User: The target is a peptidyl-prolyl cis-trans isomerase from Cystobacterineae.

Target sequence: MRTKFLTTGLLLLTTLTACKDNPPQTTPPAAPPANTTAQQATPPPATPPPATPPPAEPPAGTQADAAPQEHGASAAPRTQAPAENPGPWQKKALSGQELFATFQTNQGDIVVKLFSKDAPLTVANFVGLSTGEQKWTDPRSGQQKENTPLYQNVIFHRVIPEFMIQGGDPLGQGIGTPGYNFEDEFKSGRTFDKPGILAMANRGPGTNGSQFFITVSTPQHLNGRHTIFGEVVKGYEVVEKISRVETAGGNKPTKDVVLKKVAISDQQPK

Starting binder: MSDDELYALDNTIDQLNKLRDYLKERAGKKPTEYMLRMERQLMRDLARALDLDFEVDDDDDVDEAFERLYEMVMRADRRRRR

Predicted structure:
């Protein structure tokens, strides 16, 4: 049985107060390699943190605010399928061509090999949000964005040492979406059997959007639940460094860790 | 409880906590209508993930709806883990 944090059902949202309201999710002690791992099967400390929050999702199949006026009269964006009108990079991903992504962060570069053959739709979505080829809806305004990268100056809003770093939310808070969902791609048989795996965050089956995570562990409990679509080939030490920055409530870095952009290439960068 | 049910419960609780933190951070700001719809839809998705009988209407106060959902999820957590 897990210990529960049923402390506060009290949700009187006061204006801005100290941000220690979320109890520490500090499962890991700071001891580096102490996490031996053979025991990770049931780590029931303060919280059992599965890797992935469900992102917030606007009503993707519905135009709720369009109905009262007339069909489509509202500014509410229409649902976009990933790679519906694929651009050149998205076409390469959909064809199974091996691609590389360079995450340019304020902590250093991370180079990831993208598994286009294993997860073509997921890689096409990711490269499209990196290059601007993929249309998306800005969750702050409800406006559809075209020719505009989503992954520009977004933060890693949740980092946990000995687990993973998570980002790709245009809101920077864990609830944002690109305005659409798409299906999981599990047919490769890949598992979280080594660190440095790039995978999609989700809210359950078929709810992939823009949020992703890169592991610094081997979280076997995520197997078959998160699409794996890449692996770090260079800069793993940057991923580790990001995972260990100082955080406050919700495992959010106290100083922003910024993904400035994601550069896509069809050859491994030097 | 199956491994899939335990995972869904843990994942939903994690997302519920993130939504709480988000609502605290935006307290005192005026959210757009699009953001309010997004917040309500997220609550519906979280409830659906646990098969909870939760409803929120377009004019319901988000903070009050969140408190109802939080209580339902924590109650489900206590029942299903025991």
């Amino acid at each position: 049985m897990r210990t529960k944090f049923l402390t506060t059902g009290l949700l009187l949202l006061t204006t801005l107060t100290a941000c220690k309201d979320n109890p520490p999710q500090t499962t890991p002690p700071a001891a580096p390699p102490a996490n031996t791992t053979a025991q990770q099967a049931t780590p029931p400390p303060a919280t059992p943190p599965p890797a992935t929050p469900p992102p917030a999702e606007p009503p993707a199949g519905t135009q709720a605010d369009a109905a009262p006026q007339e069909h489509g009269a509202s500014a509410a964006p229409r649902t976009q399928a990933p790679a519906e009108n694929p651009g050149p990079w998205q076409k390469k991903a959909l064809s199974g061509q091996e691609l590389f992504a360079t995450f340019q962060t304020n902590q250093g570069d991370i180079v990831v090999k993208l598994f286009s053959k294993d997860a073509p739709l997921t890689v096409a979505n990711f490269v499209g949000l990196s290059t601007g080829e993929q249309k998306w809806t800005d969750p702050r305004s409800g406006q559809q964005k075209e020719n505009t990268p989503l992954y520009q100056n977004v933060i890693f809003h949740r980092v946990i040492p000995e687990f993973m770093i998570q980002g790709g939310d245009p809101l920077g808070q864990g609830i944002g979406t690109p305005g659409y969902n798409f299906e999981d791609e599990f047919k490769s048989g890949r598992t979280f059997d080594k660190p440095g795996i790039l995978a999609m965050a989700n809210r359950g089956p078929g709810t992939n959007g823009s949020q992703f995570f890169i592991t610094v562990s081997t979280p076997q409990h995520l197997n078959g639940r998160h699409t794996i679509f890449g692996e770090v080939v260079k800069g793993y030490e940057v991923v580790e460094k990001i995972s260990r920055v100082e955080t406050a409530g919700g495992n959010k870095p106290t100083k922003d860790v910024v993904l400035k952009k994601v550069a896509i290439s069809d050859q491994q960068p030097k | 409880m199956s491994d899939d049910e335990l995972y869904a419960l843990d994942n939903t609780i994690d997302q519920l906590n993130k939504l709480r933190d988000y609502l605290k951070e935006r307290a005192g700001k005026k959210p757009t209508e699009y953001m309010l719809r997004m917040e309500r839809q997220l609550m519906r998705d979280l409830a659906r993930a646990l098969d909870l009988d939760f409803e929120v209407d377009d004019d319901d106060d988000v903070d009050e709806a969140f408190e109802r959902l939080y209580e339902m999820v924590m109650r489900a957590d206590r029942r299903r883990r025991r």

All structures and outcomes here are computed predictions, untested by experiment.

What does Glu67→Lys in the binder's third helix do?

Advisor: The mutant ranks far lower and cannot be placed reliably on the target. Glu67 has no lasting target contact, so the interface does not explain the cost of reversing its charge. The starting binder remains the template, the design that receives the next edits.

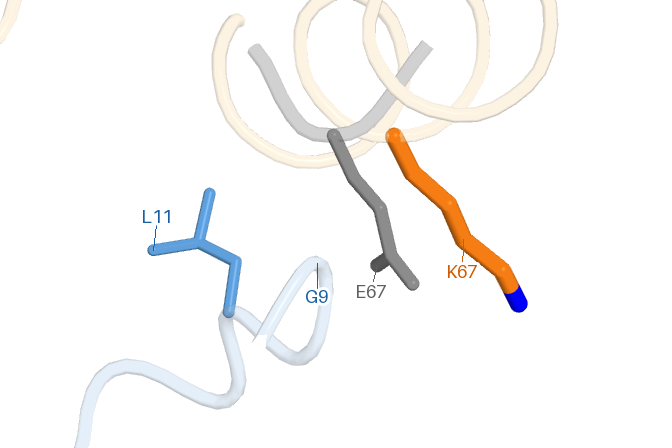
Glu67→Lys overlaid on the template's pose near target Gly9 and Leu11, with the old side chain gray, the new one orange and target residues blue. Each close-up shows one of several predicted models, with close polar atoms joined by dashes; the text goes by what most predictions agree on, which may be fewer bonds.

User: What about Tyr22→His in the first helix, with Met38→Leu and Asp45→Glu in the second?

Advisor: Together they are predicted to boost binding, and this mutant becomes the template. His22 keeps tyrosine's packing against target Gln173 and Ile175 and adds a hydrogen bond to Gln173. The longer Glu45 retains the salt bridge to target Arg203 and also rests against Pro59. Leu38 gives up target Leu171, which binder Met35 picks up as the pose shifts. No single edit can be credited.

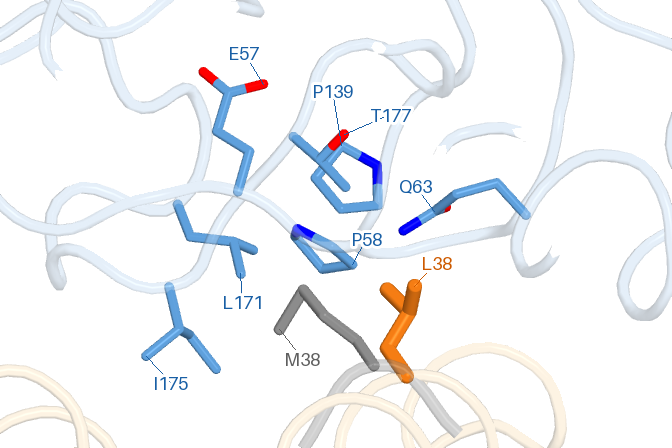
Met38→Leu with target Pro58, Pro139, Leu171 and Thr177.

User: And Asp4→Gln, Leu6→Phe and Tyr7→Met, early in the first helix?

Advisor: Predicted affinity is much lower, with no trustworthy pose, so the template stays. Asp4 forms a salt bridge with target Arg225, which neutral glutamine cannot. Tyr7 lies against target Leu222 and Arg225 and hydrogen-bonds to His226, and methionine lacks both its ring and its hydroxyl. Either loss could matter, as could the edit at Leu6, though it has no regular target contact.

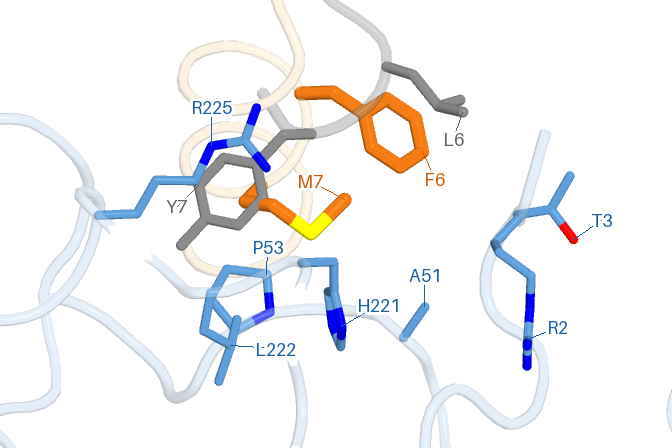
Tyr7→Met and Leu6→Phe overlaid on the template's pose near target His221, Leu222 and Arg225.

User: How do Asp14→Glu and Gln15→Leu fare, midway along that helix?

Advisor: The pair is superior by the score and is carried forward. Glu14 preserves the salt bridge to target Arg158 while trading packing on Thr52 for Pro53. In the shifted pose, Leu15 stays against target Arg203 and meets Pro58 instead of Pro55 and Ala56. Extra reach or a more hydrophobic contact might help, but the two are not separated.

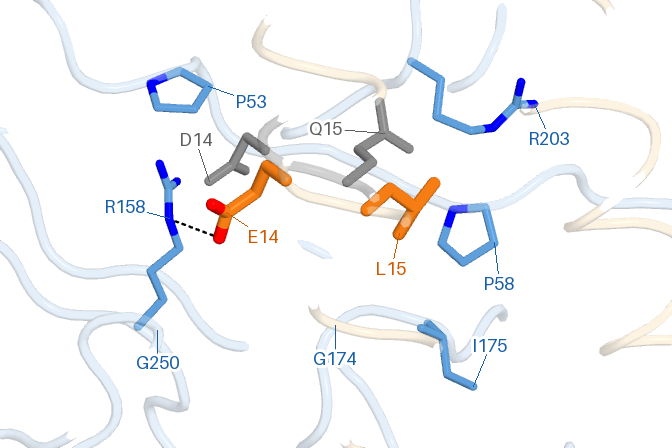
Gln15→Leu and Asp14→Glu with target Pro53, Pro58, Arg158 and Arg203.

User: What happens with Arg80→Lys in the third helix?

Advisor: It ranks about the same, and the template is kept. The pose moves somewhat, but both side chains are positive and neither holds on to the target.

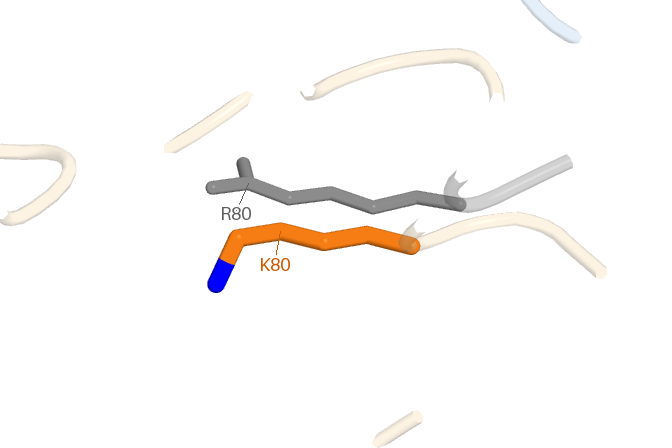
Arg80→Lys, with the old binder overlaid on the new pose and no target residue close enough to draw.

User: And Leu15→Asn in the first helix with Leu42→Thr in the second?

Advisor: Predicted affinity is higher, making this the template. Asn15 still lies against target Arg203 and adds a hydrogen bond to the backbone of Asn202. Thr42 leaves leucine's partners, target Pro58, Pro59 and Ile175, to pack against Arg203 and hydrogen-bond with it. As the pose shifts, binder Thr32 loses its hydrogen bond to the target's Arg140 backbone, and binder Glu45 leaves target Pro59. The new polar contacts on this loop may jointly outweigh those losses.

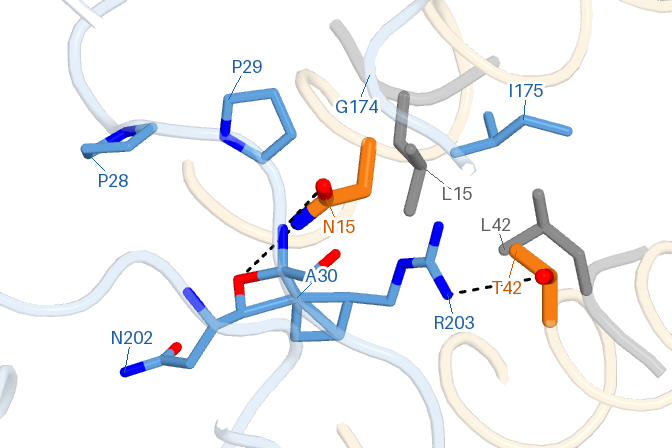
Leu15→Asn and Leu42→Thr with target Ile175, Asn202 and Arg203.

User: What do Ile13→Ala and Lys18→Trp do in the first helix?

Advisor: They are predicted to diminish binding sharply and are dropped. Lys18 sits near target Arg158, positive beside positive. Tryptophan removes that repulsion and contacts target His157, Arg158, Gln173, Gly174 and Gly250, but in a different pose, so its bulk may not fit the earlier arrangement. Position 13 has no lasting target contact either way, though shrinking it could weaken the binder's own packing.

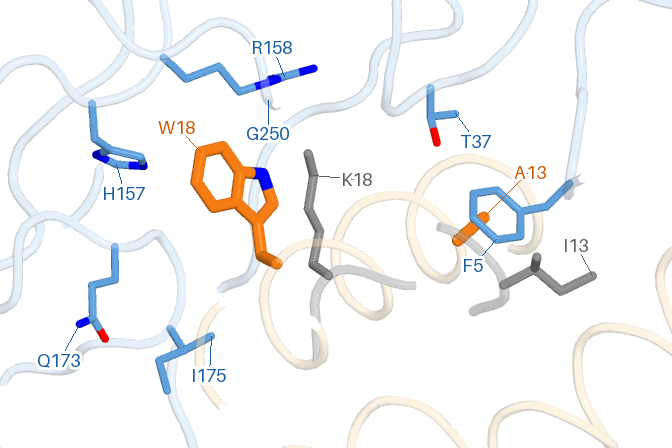
Lys18→Trp and Ile13→Ala with target His157, Arg158, Gln173 and Gly250.

User: How about Tyr7→Asn and Asp10→Leu in the same helix?

Advisor: This mutant is far inferior by the score, so the template stands. Tyr7's packing against target Thr27, Leu222, Arg225 and His226 disappears, along with its hydrogen bond, and the small Asn7 only brushes His221. Asp10 grazes target Thr27, whereas Leu10 meets Phe5 in a different pose. Losing the ring is a plausible cause, but the edit at position 10 may contribute.

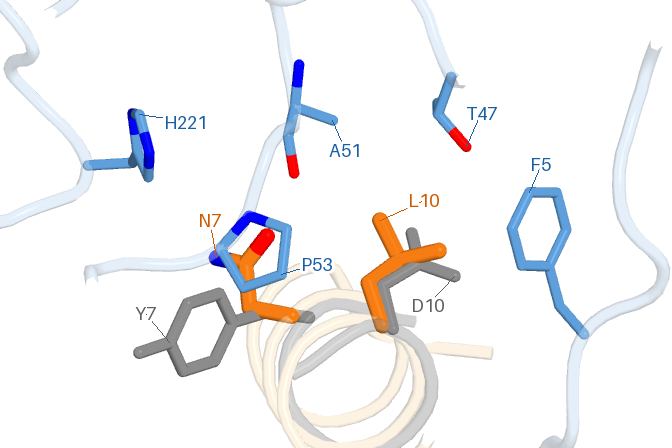
Tyr7→Asn and Asp10→Leu near target Phe5 and His221, with the old binder overlaid on the new pose.

User: What about Asn11→Phe alone, also in the first helix?

Advisor: It ranks much lower and is not kept. Asn11 hydrogen-bonds to target Asn202. Phenylalanine cannot, and it merely skims target Pro54, Pro55 and Asn202 as the binder adopts another pose. The amide probably helps hold the helix in place.

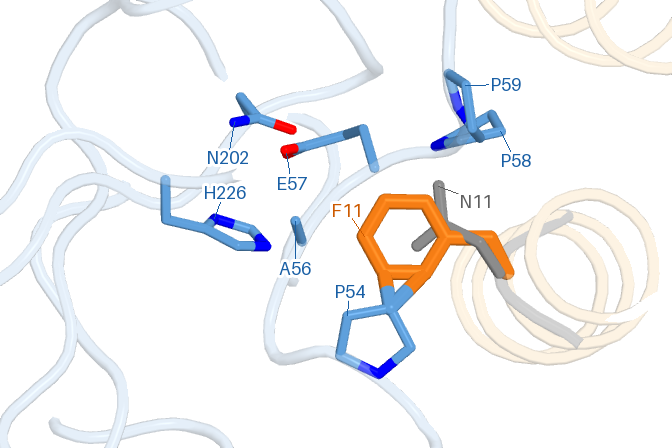
Asn11→Phe near target Pro54 and Asn202, with the old binder overlaid on the new pose.

User: And Tyr34→Phe with Ala49→Asp, both in the second helix?

Advisor: Predicted affinity is far lower and no dependable pose emerges, leaving the template unchanged. Tyr34 rests on target Thr137, Pro139 and Gly142, and phenylalanine removes only its hydroxyl. Ala49 lightly touches target Arg203, where an acid might seem welcome. These contacts do not explain the drop or show which edit causes it.

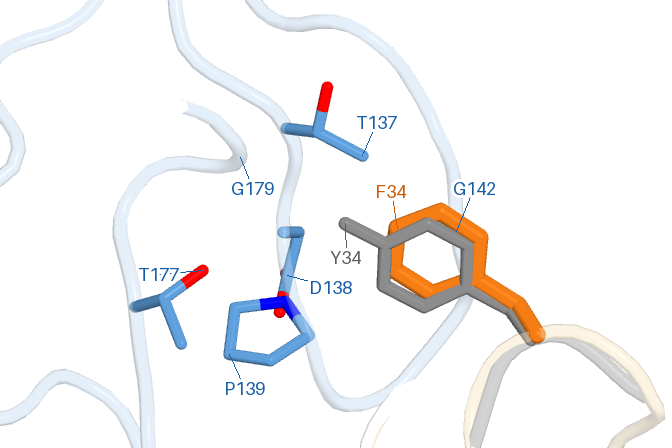
Tyr34→Phe overlaid on the template's pose near target Thr137, Pro139 and Gly142.

User: What does Lys18→Asp do in the first helix?

Advisor: This edit is predicted to boost binding and joins the template. The like-charge pairing with target Arg158 becomes a salt bridge, and Asp18 also packs against target Gly174 in a shifted pose. With binder Glu14, Arg158 now has two acidic partners. The comparison with the tryptophan mutant suggests that a small, oppositely charged residue suits this spot better than bulk, though that mutant carries a second edit.

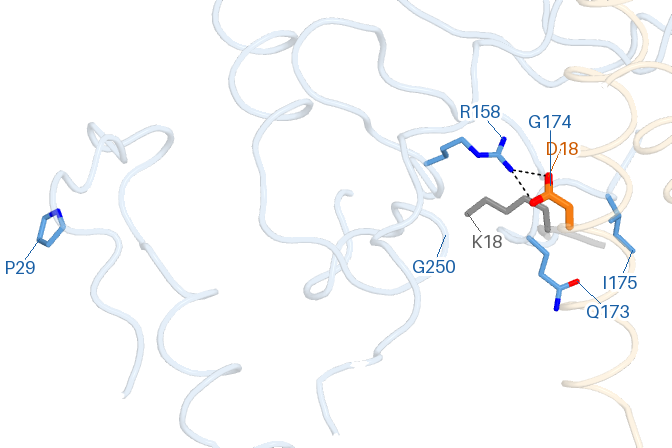
Lys18→Asp with target Arg158, Gln173 and Gly174.

User: How does Leu46→Tyr in the second helix fare?

Advisor: It is inferior by the score, so Leu46 stays. Both residues lie against target Arg203, but the pose shifts. Binder Asn11 and Asn15 lose their hydrogen bonds to target Asn202, and Asn15 also leaves Arg203. Binder Leu19 gains packing against target Ile175, apparently too little to compensate. The larger ring may nudge the first helix off this loop.

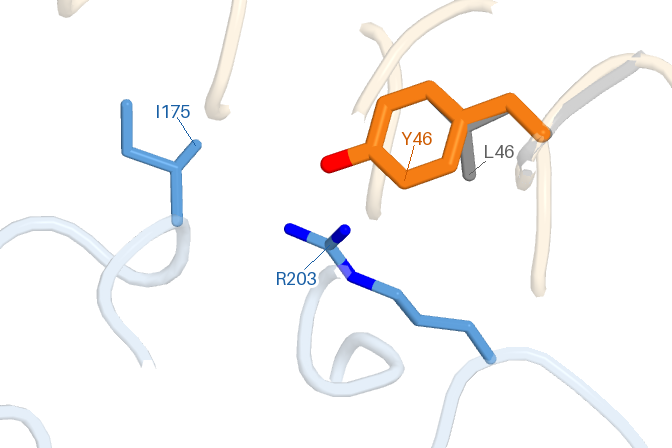
Leu46→Tyr near target Ile175 and Arg203, with the old binder overlaid on the new pose.

User: And Asp10→Gln in the first helix?

Advisor: The mutant ranks far lower, lacks a reliable pose and is set aside. Asp10 has no persistent target contact in this template, so contacts offer no explanation. Both replacements tried here remove a negative charge, which may matter, and this result cautions against blaming the earlier Tyr7→Asn edit alone.

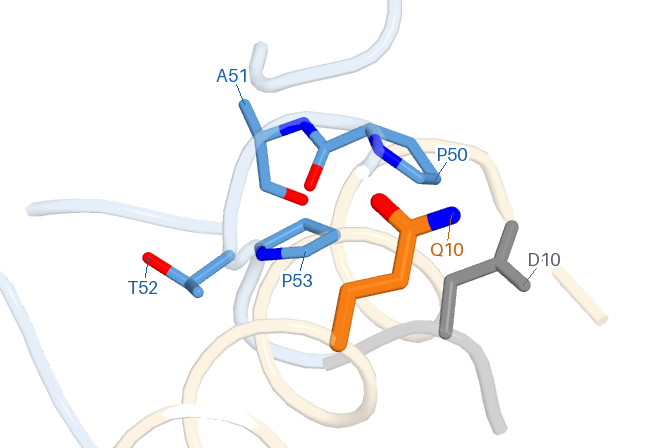
Asp10→Gln overlaid on the template's pose near target Pro50, Ala51, Thr52 and Pro53.

User: What about Asn11→Asp in the first helix, with Met35→Gln and Arg48→Lys in the second?

Advisor: The combination is predicted to diminish binding greatly, and the template is retained. Asp11 loses the hydrogen bond to target Asn202 and only brushes Pro54, Pro55 and Ala56. Position 35 touches the target lightly before and after, and position 48 has no lasting contact. Binder Asn15 also loses target Asn202 and binder Leu46 loses target Arg203, while binder Leu19 gains target Ile175. Like phenylalanine, aspartate lacks asparagine's hydrogen-bond donor, a possible cause, though the other edits may share the blame.

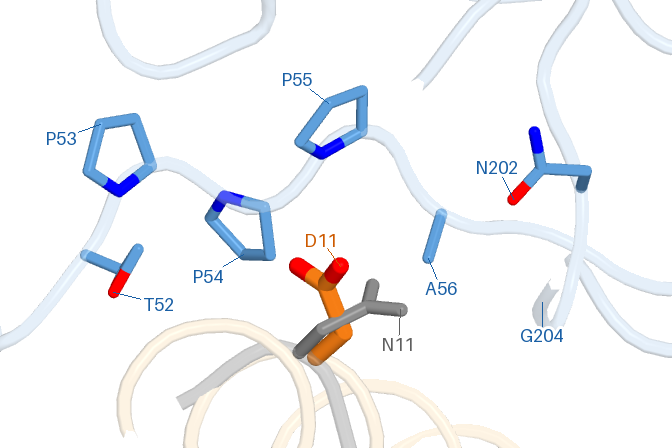
Asn11→Asp with target Pro54, Pro55, Ala56 and Asn202.

User: Which design is best overall?

Advisor: The template completed by Lys18→Asp ranks far higher than the start, and its interface is predicted with confidence. It carries Asp14→Glu, Gln15→Asn (by way of leucine), Lys18→Asp, Tyr22→His, Met38→Leu, Leu42→Thr and Asp45→Glu.

Final binder: MSDDELYALDNTIENLNDLRDHLKERAGKKPTEYMLRLERQTMRELARALDLDFEVDDDDDVDEAFERLYEMVMRADRRRRR

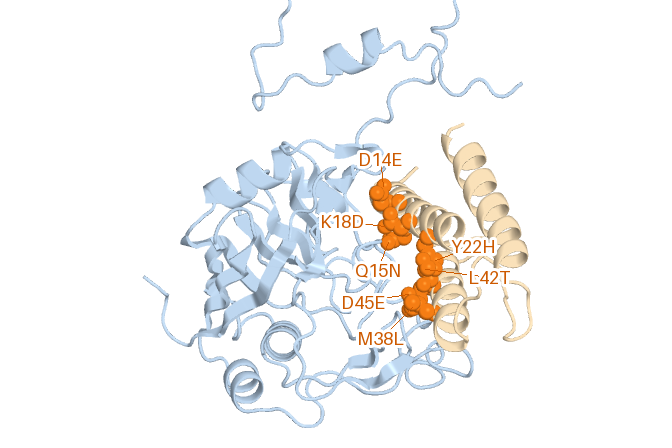
The final complex, with the target pale blue, the binder pale orange and side chains that differ from the start as orange spheres.

User: What does this target want from a binder?

Advisor: The predictions favor acids facing three target arginines: binder Asp4 at Arg225, Glu14 and Asp18 at Arg158, and Glu45 at Arg203. Lys18→Asp is the one gain traced to a single edit.

At the target's Asn202–Arg203 loop, they favor compact hydrogen-bonding side chains at binder Asn11, Asn15 and Thr42, with Leu46 providing packing. Binder His22 and Glu25 hydrogen-bond to target Gln173. Rings cover two further patches, binder Tyr7 at target Leu222, Arg225 and His226, and binder Tyr34 at target Thr137, Pro139 and Gly142, though neither is edited alone.

They disfavor a positive charge beside target Arg158 and large aromatics at binder positions 11, 46 and possibly 18. They also argue against replacing binder Asp10 or Glu67 with the residues tried, even though neither keeps a lasting target contact.